The target is dihydrodipicolinate reductase from Rhodobacterales.

Target sequence: MRQFVLFFMLCWPLAVQADEAAWTPLSGAQISAALTGRVVQYGSAWQDFRASGKTLYNAGRDSWGYWRVEGDQYCSQWPPSDLWACYDMTGNGDRLRFIGAAGDISEAVYRPAAD

Starting minibinder sequence: MSIPEKINELEDIGQEFQRLIDSGELSDEEKREIISIIEDNLENTIPELFEEIDKESVPPVMEKNFVEAIFEHFQKLLKRLEEELAQ

In silico complex, binder last:
Amino acid sequence: MRQFVLFFMLCWPLAVQADEAAWTPLSGAQISAALTGRVVQYGSAWQDFRASGKTLYNAGRDSWGYWRVEGDQYCSQWPPSDLWACYDMTGNGDRLRFIGAAGDISEAVYRPAAD
Amino acid sequence: MSIPEKINELEDIGQEFQRLIDSGELSDEEKREIISIIEDNLENTIPELFEEIDKESVPPVMEKNFVEAIFEHFQKLLKRLEEELAQ
């Protein structure tokens, strides 16, 4: 008489993933194309990447530095420090991720074109 | 204080110490006082700020980049003051 009703507990569909859209690694050429002449937002903070190799970061006040592509990495330097720090990047449509050596992530979206 | 405010304050401290050291007008006692402050920041404040960034910051990579730059700057100031005291 009693078929085990437990069979229904195995029917939850695992509607995971896939629509988290694939994040793909960016090559150096792709990083250069993605950043040059663009402004990205990290929430209330933002960063402007100039073709000259200058960059402006703002999280409440302006900080000027330098950026470049080395191999397949984005690198930046913030005077008066001589240190260049480099990061892998991934992209997903208009979203970008900067990936630190510890696996920490800064995610950005493109700022809409002005005017 | 927020993480960006802590970073800005450390950056301001570094810039002020750079200005004072470049003036050439610090006494040996003043140099030792600045060394003590720099050492406390290198040993305590900055490591604690790295931990705070790891736990709660967005964007953590960008803020770590600035804190690494501040750390290097403080190390250079410390080395310079120690060399000046040693003659």
């Amino acid at each position: 008489m009693r078929q085990f009703v437990l069979f229904f507990m195995l029917c939850w569909p695992l509607a995971v993933q896939a629509d988290e859209a694939a994040w793909t690694p960016l090559s150096g050429a792709q990083i250069s194309a993605a950043l040059t002449g663009r402004v990205v937002q990290y929430g209330s903070a933002w960063q402007d990447f100039r073709a000259s190799g200058k960059t402006l970061y703002n999280a409440g006040r302006d900080s000027w530095g330098y950026w470049r592509v080395e191999g397949d990495q984005y690198c930046s330097q913030w005077p008066p420090s001589d240190l260049w720090a480099c990061y892998d990047m991934t992209g997903n449509g208009d979203r970008l991720r900067f990936i630190g050596a510890a696996g920490d992530i800064s995610e950005a979206v493109y700022r809409p074109a002005a005017d | 204080m927020s993480i960006p405010e802590k970073i800005n304050e450390l950056e301001d401290i570094g810039q002020e110490f750079q200005r004072l050291i470049d003036s050439g007008e610090l006494s040996d006692e003043e140099k030792r006082e600045i060394i003590s402050i720099i050492e406390d920041n290198l040993e305590n404040t900055i490591p604690e700020l790295f931990e705070e960034i790891d736990k709660e910051s967005v964007p953590p990579v960008m803020e770590k980049n600035f804190v690494e730059a501040i750390f290097e700057h403080f190390q250079k100031l410390l080395k310079r003051l120690e060399e000046e005291l040693a003659q």

Every structure and outcome here is a computed prediction, unconfirmed by experiment.

We begin with the binder replacements Pro60→Arg/Glu72→Tyr, and computed binding goes down sharply. Pro60, in the binder's third helix, rests against target Ile105 and Ser106, whereas arginine only grazes Ser106. Farther along that helix, Glu72 hydrogen-bonds to target Ser81 and the backbone of Asp82 and Leu83, while tyrosine bonds only to Asp82. Both sites lose contacts, so either could be responsible. The starting design remains the running best.

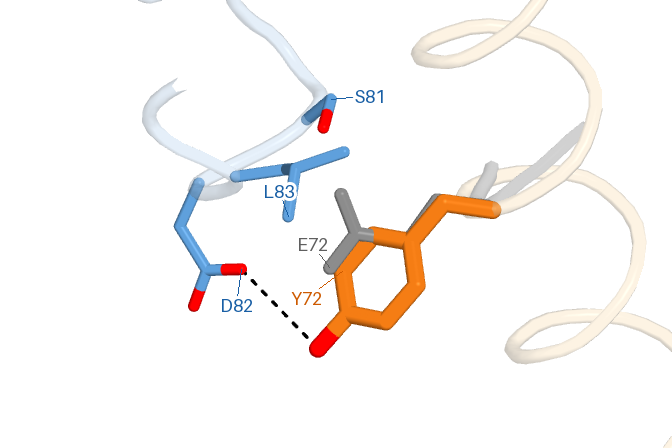
Binder Glu72→Tyr, with the old side chain in gray, the new one in orange, and target Ser81, Asp82 and Leu83 in blue. Throughout, dashed lines are the polar contacts of just the one model drawn; some don't hold up in repeat predictions, and the text doesn't count them.

The next candidate, Asn8→Leu/Glu72→Arg, is strongly disfavored by the calculation. Asn8, in the binder's first helix, hydrogen-bonds to target Arg61, which a leucine side chain cannot do. Arginine at 72 reverses the charge of the group that bonds to the target's Ser81 loop. This candidate cannot be placed reliably on the target, so we can only suspect that those bonds are the issue.

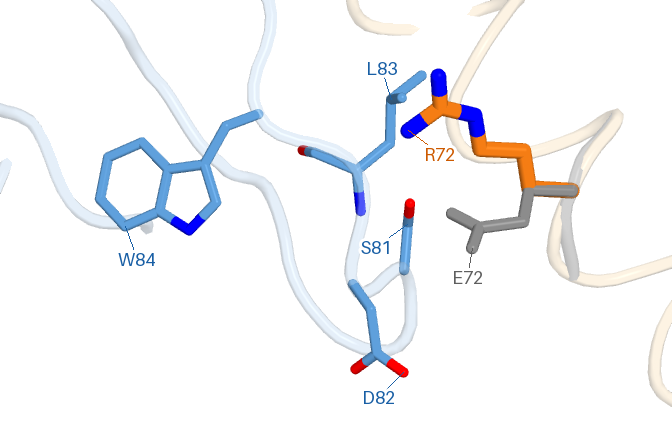
Binder Glu72→Arg, laid onto the earlier design's pose, near target Ser81, Asp82, Leu83 and Trp84.

Now take Asn65→Gln alone, which is predicted to bind better. In the third helix, Asn65 hydrogen-bonds to target Ser76 and Tyr87 and lies against Trp78. Glutamine, one methylene longer, keeps all of that, adds a bond to the Ser76 backbone and reaches Ala85. The extra reach probably helps, though the whole binder also shifts, bringing its Val58 against target Glu107 and its Asp54 away from the like charge of target Asp104. We carry Gln65 forward in the new running best.

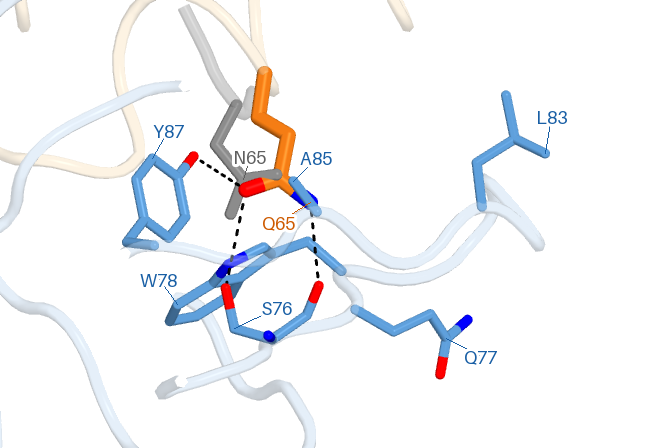
Binder Asn65→Gln among target Ser76, Trp78, Ala85 and Tyr87.

With Pro4→Met/Gln65→Asp, predicted affinity is much lower. Methionine in the first helix keeps proline's contact with target Ala59 and adds Tyr57. Aspartate still touches target Trp78 and bonds to Tyr87, but loses Ser76 and Ala85. A short, charged side chain beside aromatic rings is a plausible culprit, although we cannot separate the two replacements.

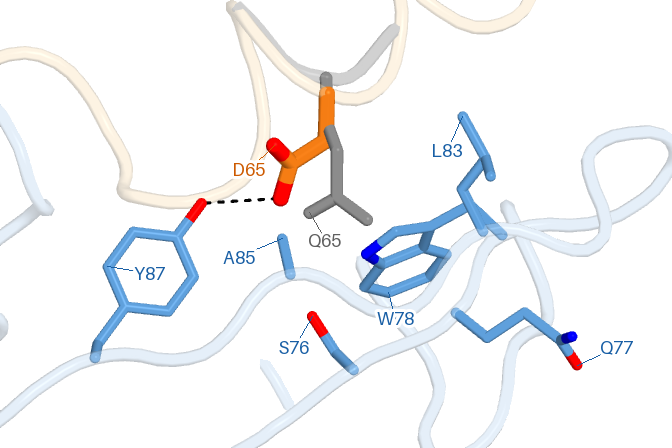
Binder Gln65→Asp with target Ser76, Trp78, Ala85 and Tyr87.

Val58→Asp/Phe66→Leu sends computed binding far down. Val58, in the loop before the third helix, lies against target Ser106 and Glu107, and Phe66 meets target Tyr57 and Trp78. One replacement puts a charge where there was a nonpolar contact, and the other removes an aromatic ring. No dependable model of the complex emerges to show what the new side chains do.

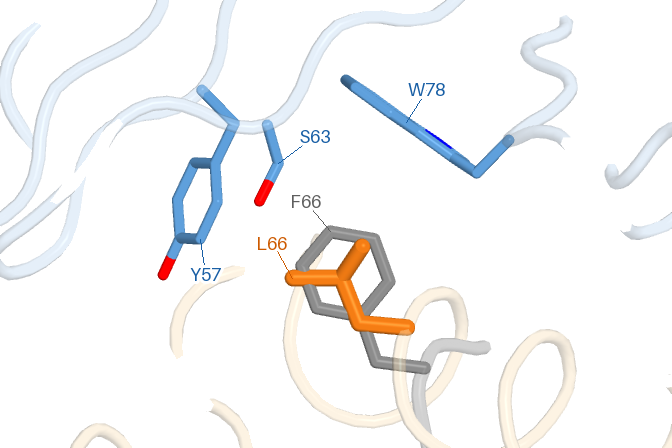
Binder Phe66→Leu, from the pair with Val58→Asp, beside target Tyr57, Ser63 and Trp78.

What about Phe66→Leu by itself? It is predicted to bind much worse. Leucine still touches target Tyr57 and Trp78, so the list of partners does not explain the drop. Elsewhere, binder Val61 loses a backbone hydrogen bond to target Tyr87, while binder Gln65 and Glu72 gain contacts. A reasonable inference is that the broad, flat phenyl ring fits these aromatic neighbors more closely than a smaller, branched chain.

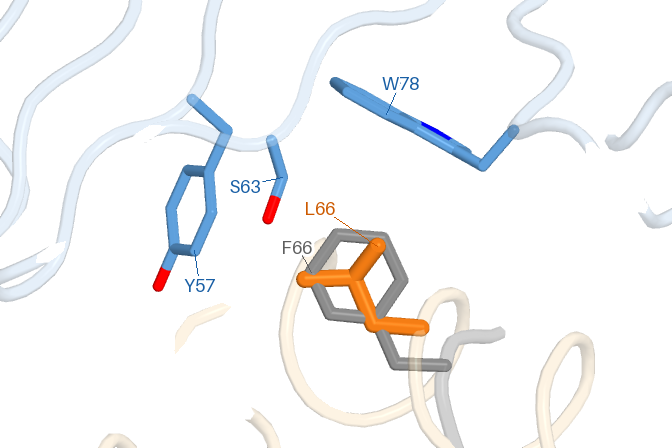
Binder Phe66→Leu alone, beside target Tyr57, Ser63 and Trp78.

Next comes Asp12→Asn/Phe66→Tyr, which the calculation heavily disfavors, leaving the binder's position uncertain. Asp12, in the first helix, forms a salt bridge with target Arg61, and asparagine lacks the charge for it. Tyrosine keeps the ring at 66 but adds a hydroxyl that needs room and a polar partner. Either change might do the damage.

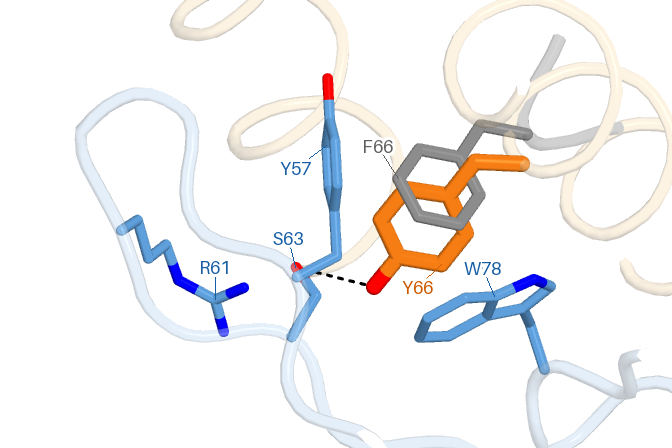
Binder Phe66→Tyr with target Tyr57, Arg61, Ser63 and Trp78.

For Val61→Phe/Gln65→Val, computed binding goes down steeply. At 61, in the third helix, phenylalanine touches target Tyr87, Phe98 and Ser106 as valine does, but the backbone hydrogen bond to Tyr87 disappears. At 65, valine gives up all of glutamine's hydrogen bonds and reaches only Tyr87. Lost reach at 65 or excess bulk at 61 may outweigh the new contacts that the binder makes with the target's Ser81 loop.

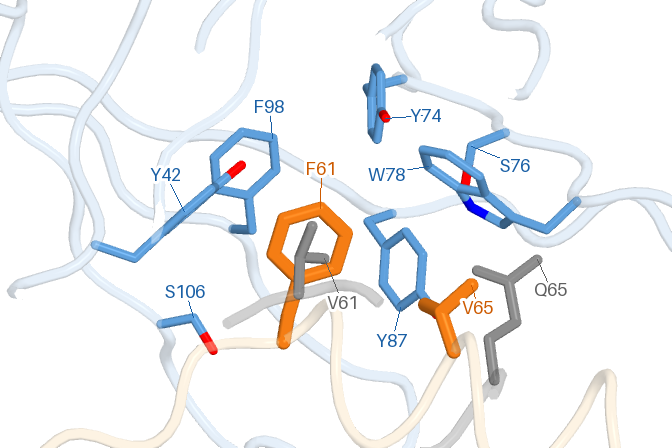
Binder Val61→Phe/Gln65→Val amid target Ser76, Trp78, Tyr87, Phe98 and Ser106.

Turning to the first helix, Asn8→Ile/Asp12→Glu has lower predicted affinity than the running best. Isoleucine still leans on target Arg61 but loses the hydrogen bonds of Asn8. Glutamate keeps the negative charge of Asp12, yet makes no lasting contact with the target. Both changes appear to loosen the hold on the same arginine.

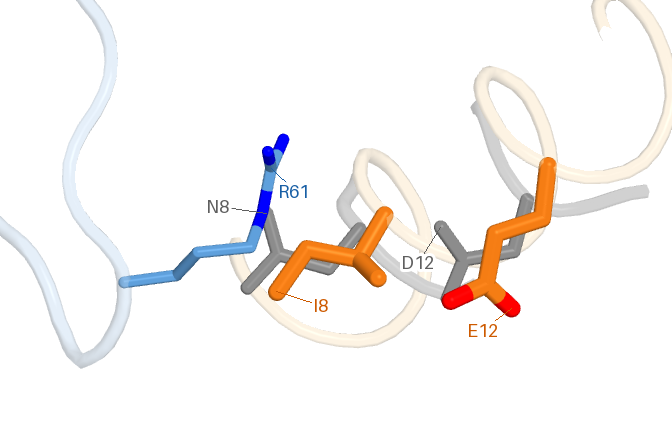
Binder Asn8→Ile/Asp12→Glu around target Arg61.

The single replacement Asp12→Lys is predicted to bind worse. The salt bridge to target Arg61 is gone, and lysine finds no stable partner. That fits simple electrostatics, since a positive side chain has little to gain beside an arginine.

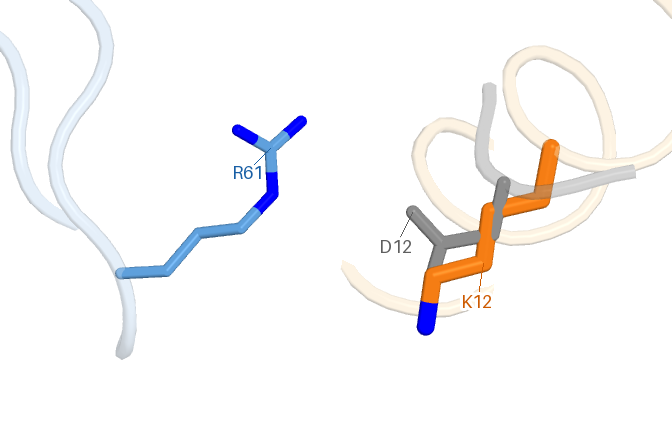
Binder Asp12→Lys and target Arg61.

One residue earlier, Glu11→His gives a far lower predicted affinity. Glu11 makes its own salt bridge with target Arg61, whereas histidine merely brushes target Pro79. Histidine is mostly uncharged at neutral pH, so it is probably a poor substitute for a carboxylate here.

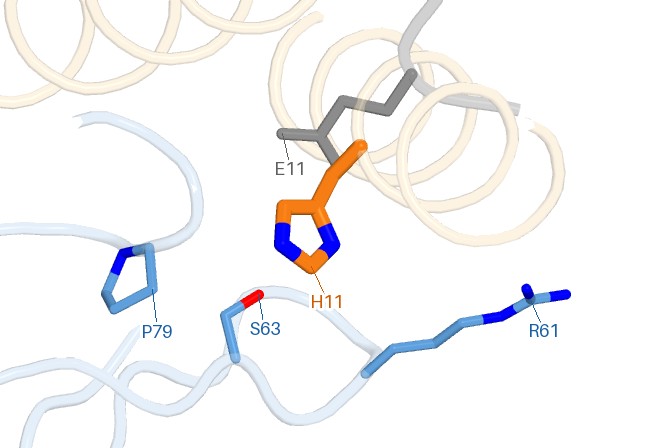
Binder Glu11→His near target Arg61, Ser63 and Pro79.

With Glu11→Met, computed binding goes down, though less than with histidine. Methionine settles on no target residue, and binder Val61 also loses its backbone hydrogen bond to target Ser106. Both replacements at 11 remove the salt bridge, which suggests that the charge matters. The contacts do not tell us why histidine costs more.

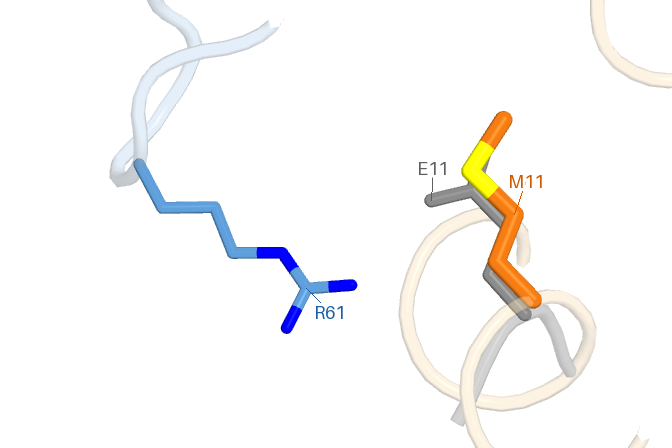
Binder Glu11→Met and target Arg61.

The candidate Val58→Pro/Phe66→Leu is strongly disfavored by the calculation, and no trustworthy arrangement of the complex is found. Proline would constrain the binder loop where Val58 meets target Ser106 and Glu107. But leucine at 66 is already very costly alone, so we learn little about proline itself.

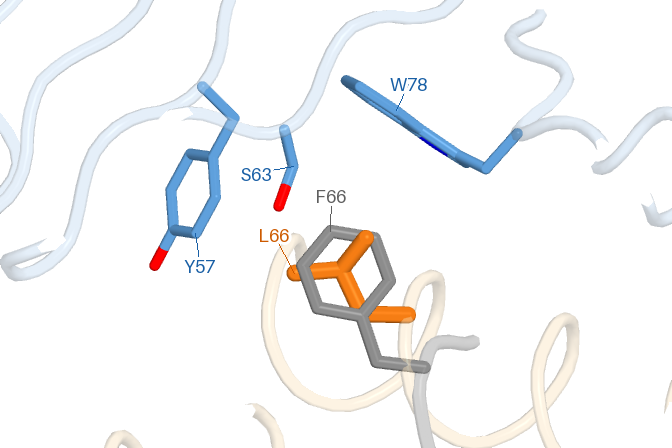
Binder Phe66→Leu, from the pair with Val58→Pro, beside target Tyr57, Ser63 and Trp78.

Now consider Asn8→His/Phe66→Leu, which is predicted to bind worse than the running best. Histidine lies against target Arg61 and keeps the backbone hydrogen bond, though not asparagine's side-chain bond. Leucine again touches target Tyr57 and Trp78. Notice that the loss is milder than with Phe66→Leu alone, which suggests that histidine helps in this setting. The running best still carries only Asn65→Gln.

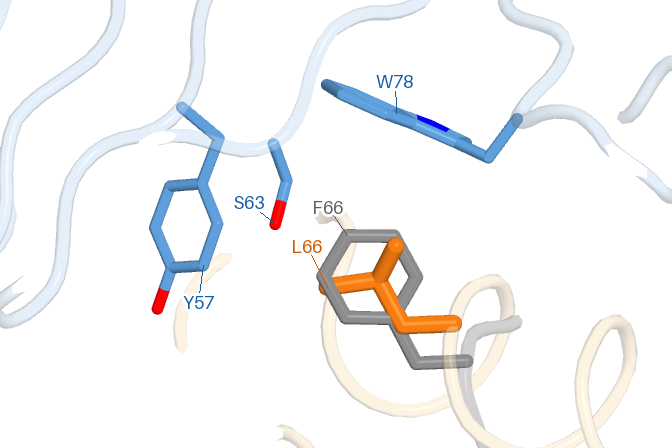
Binder Phe66→Leu, from the pair with Asn8→His, beside target Tyr57, Ser63 and Trp78.

On its own, Asp12→Glu lowers predicted affinity. The charge is unchanged, but the longer side chain does not maintain the salt bridge with target Arg61. Taken with the lysine result, this suggests that position 12 needs both a negative charge and aspartate's length. It could also account for the earlier loss with Asn8→Ile/Asp12→Glu.

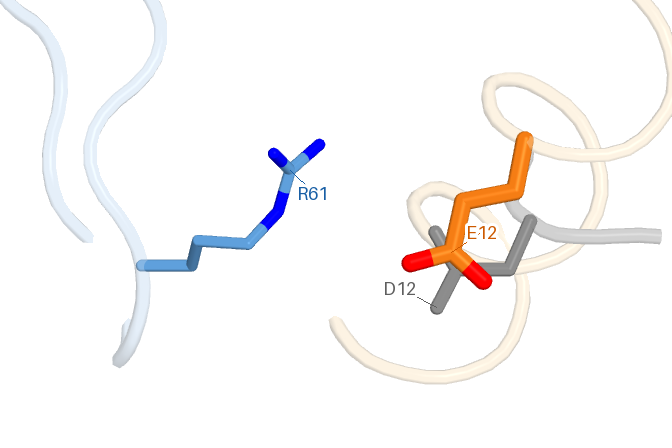
Binder Asp12→Glu and target Arg61.

With Gln65→Met/Glu72→Asp, computed binding goes up. Methionine gives up glutamine's hydrogen bonds and lies against target Trp78 and Tyr87, rings that may suit its flexible, sulfur-containing chain. Glu72 has no persistent contact in the running best, whereas aspartate bonds to target Ser81 and touches Leu83, despite sitting near the negative Asp82. The binder shifts as well, bringing its Pro59 onto target Tyr42 and its Pro60 onto Ile105. We cannot credit either replacement alone, and both enter the running best.

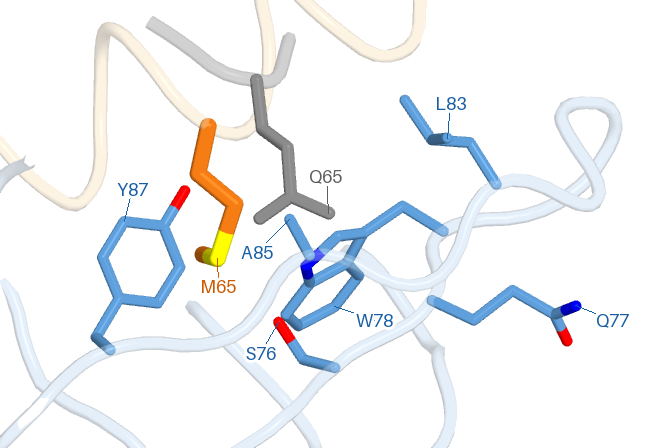
Binder Gln65→Met among target Ser76, Trp78, Ala85 and Tyr87.

On that background, Asn8→His/Glu63→Asp is favored by the calculation and becomes the running best. Histidine again keeps the backbone hydrogen bond and close contact with target Arg61 while losing the side-chain bond. At 63, in the third helix, either acid only skims target Tyr57. These contacts do not explain the gain. A histidine ring may sit well against arginine's flat charged group, in line with the earlier Asn8→His/Phe66→Leu result, but Asp63 could contribute too.

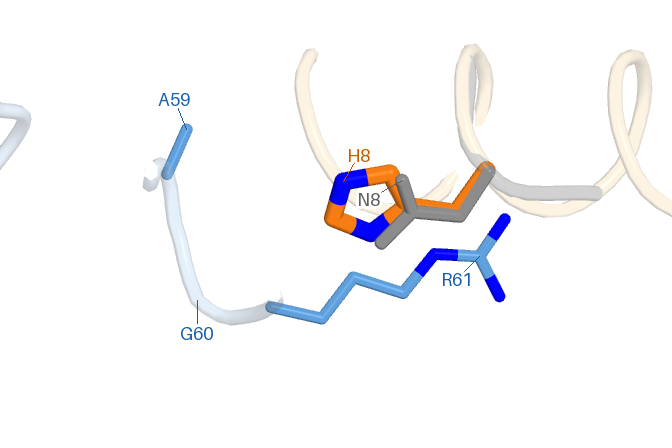
Binder Asn8→His near target Ala59, Gly60 and Arg61.

The overall best therefore carries Asn8→His/Glu63→Asp/Asn65→Met/Glu72→Asp. It is predicted to bind far better than the starting design, and its interface is modelled with confidence.

Final sequence: MSIPEKIHELEDIGQEFQRLIDSGELSDEEKREIISIIEDNLENTIPELFEEIDKESVPPVMDKMFVEAIFDHFQKLLKRLEEELAQ

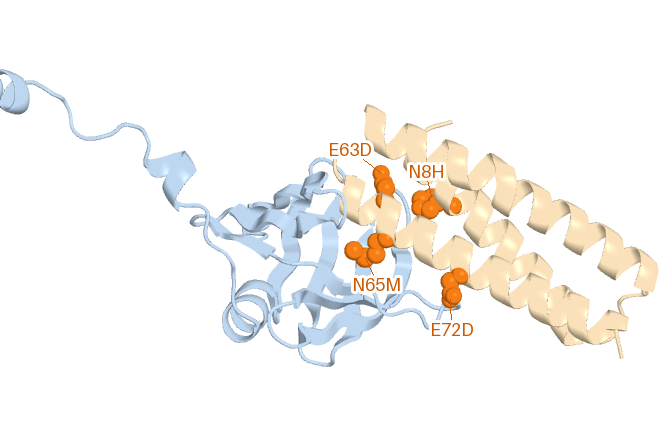
The whole final complex, with the target in pale blue, the binder in pale orange and the side chains that differ from the start as orange spheres.

So what does this target want from a binder? The predictions favor a nonpolar face on the third helix, set against the target's aromatic residues. Binder Val61 and Met62 cover a patch that includes target Tyr42, Tyr57, Tyr87 and Phe98, with binder Pro59 and Pro60 alongside. Position 66 does best with phenylalanine, against target Tyr57 and Trp78. Position 65 appears to prefer a long, uncharged side chain, either glutamine or, together with Asp72, methionine.

Around that core, the predictions favor holding target Arg61 with glutamate at binder position 11 and aspartate at 12, supported at 8 by asparagine or, in the best design, histidine. That design also has a short acid at 72 bonding to target Ser81, and salt bridges from binder Lys64 and Lys76 to target Asp104 and Asp82, though neither lysine is tested by replacement.

The clearest things to avoid, by these calculations, are leucine at 66, loss of the negative charge at 11 or 12, and a longer acid at 12. Aspartate or valine at 65, tyrosine at 66 and bulky residues at 60, 61 or 72 also look unfavorable, but that evidence comes only from paired replacements.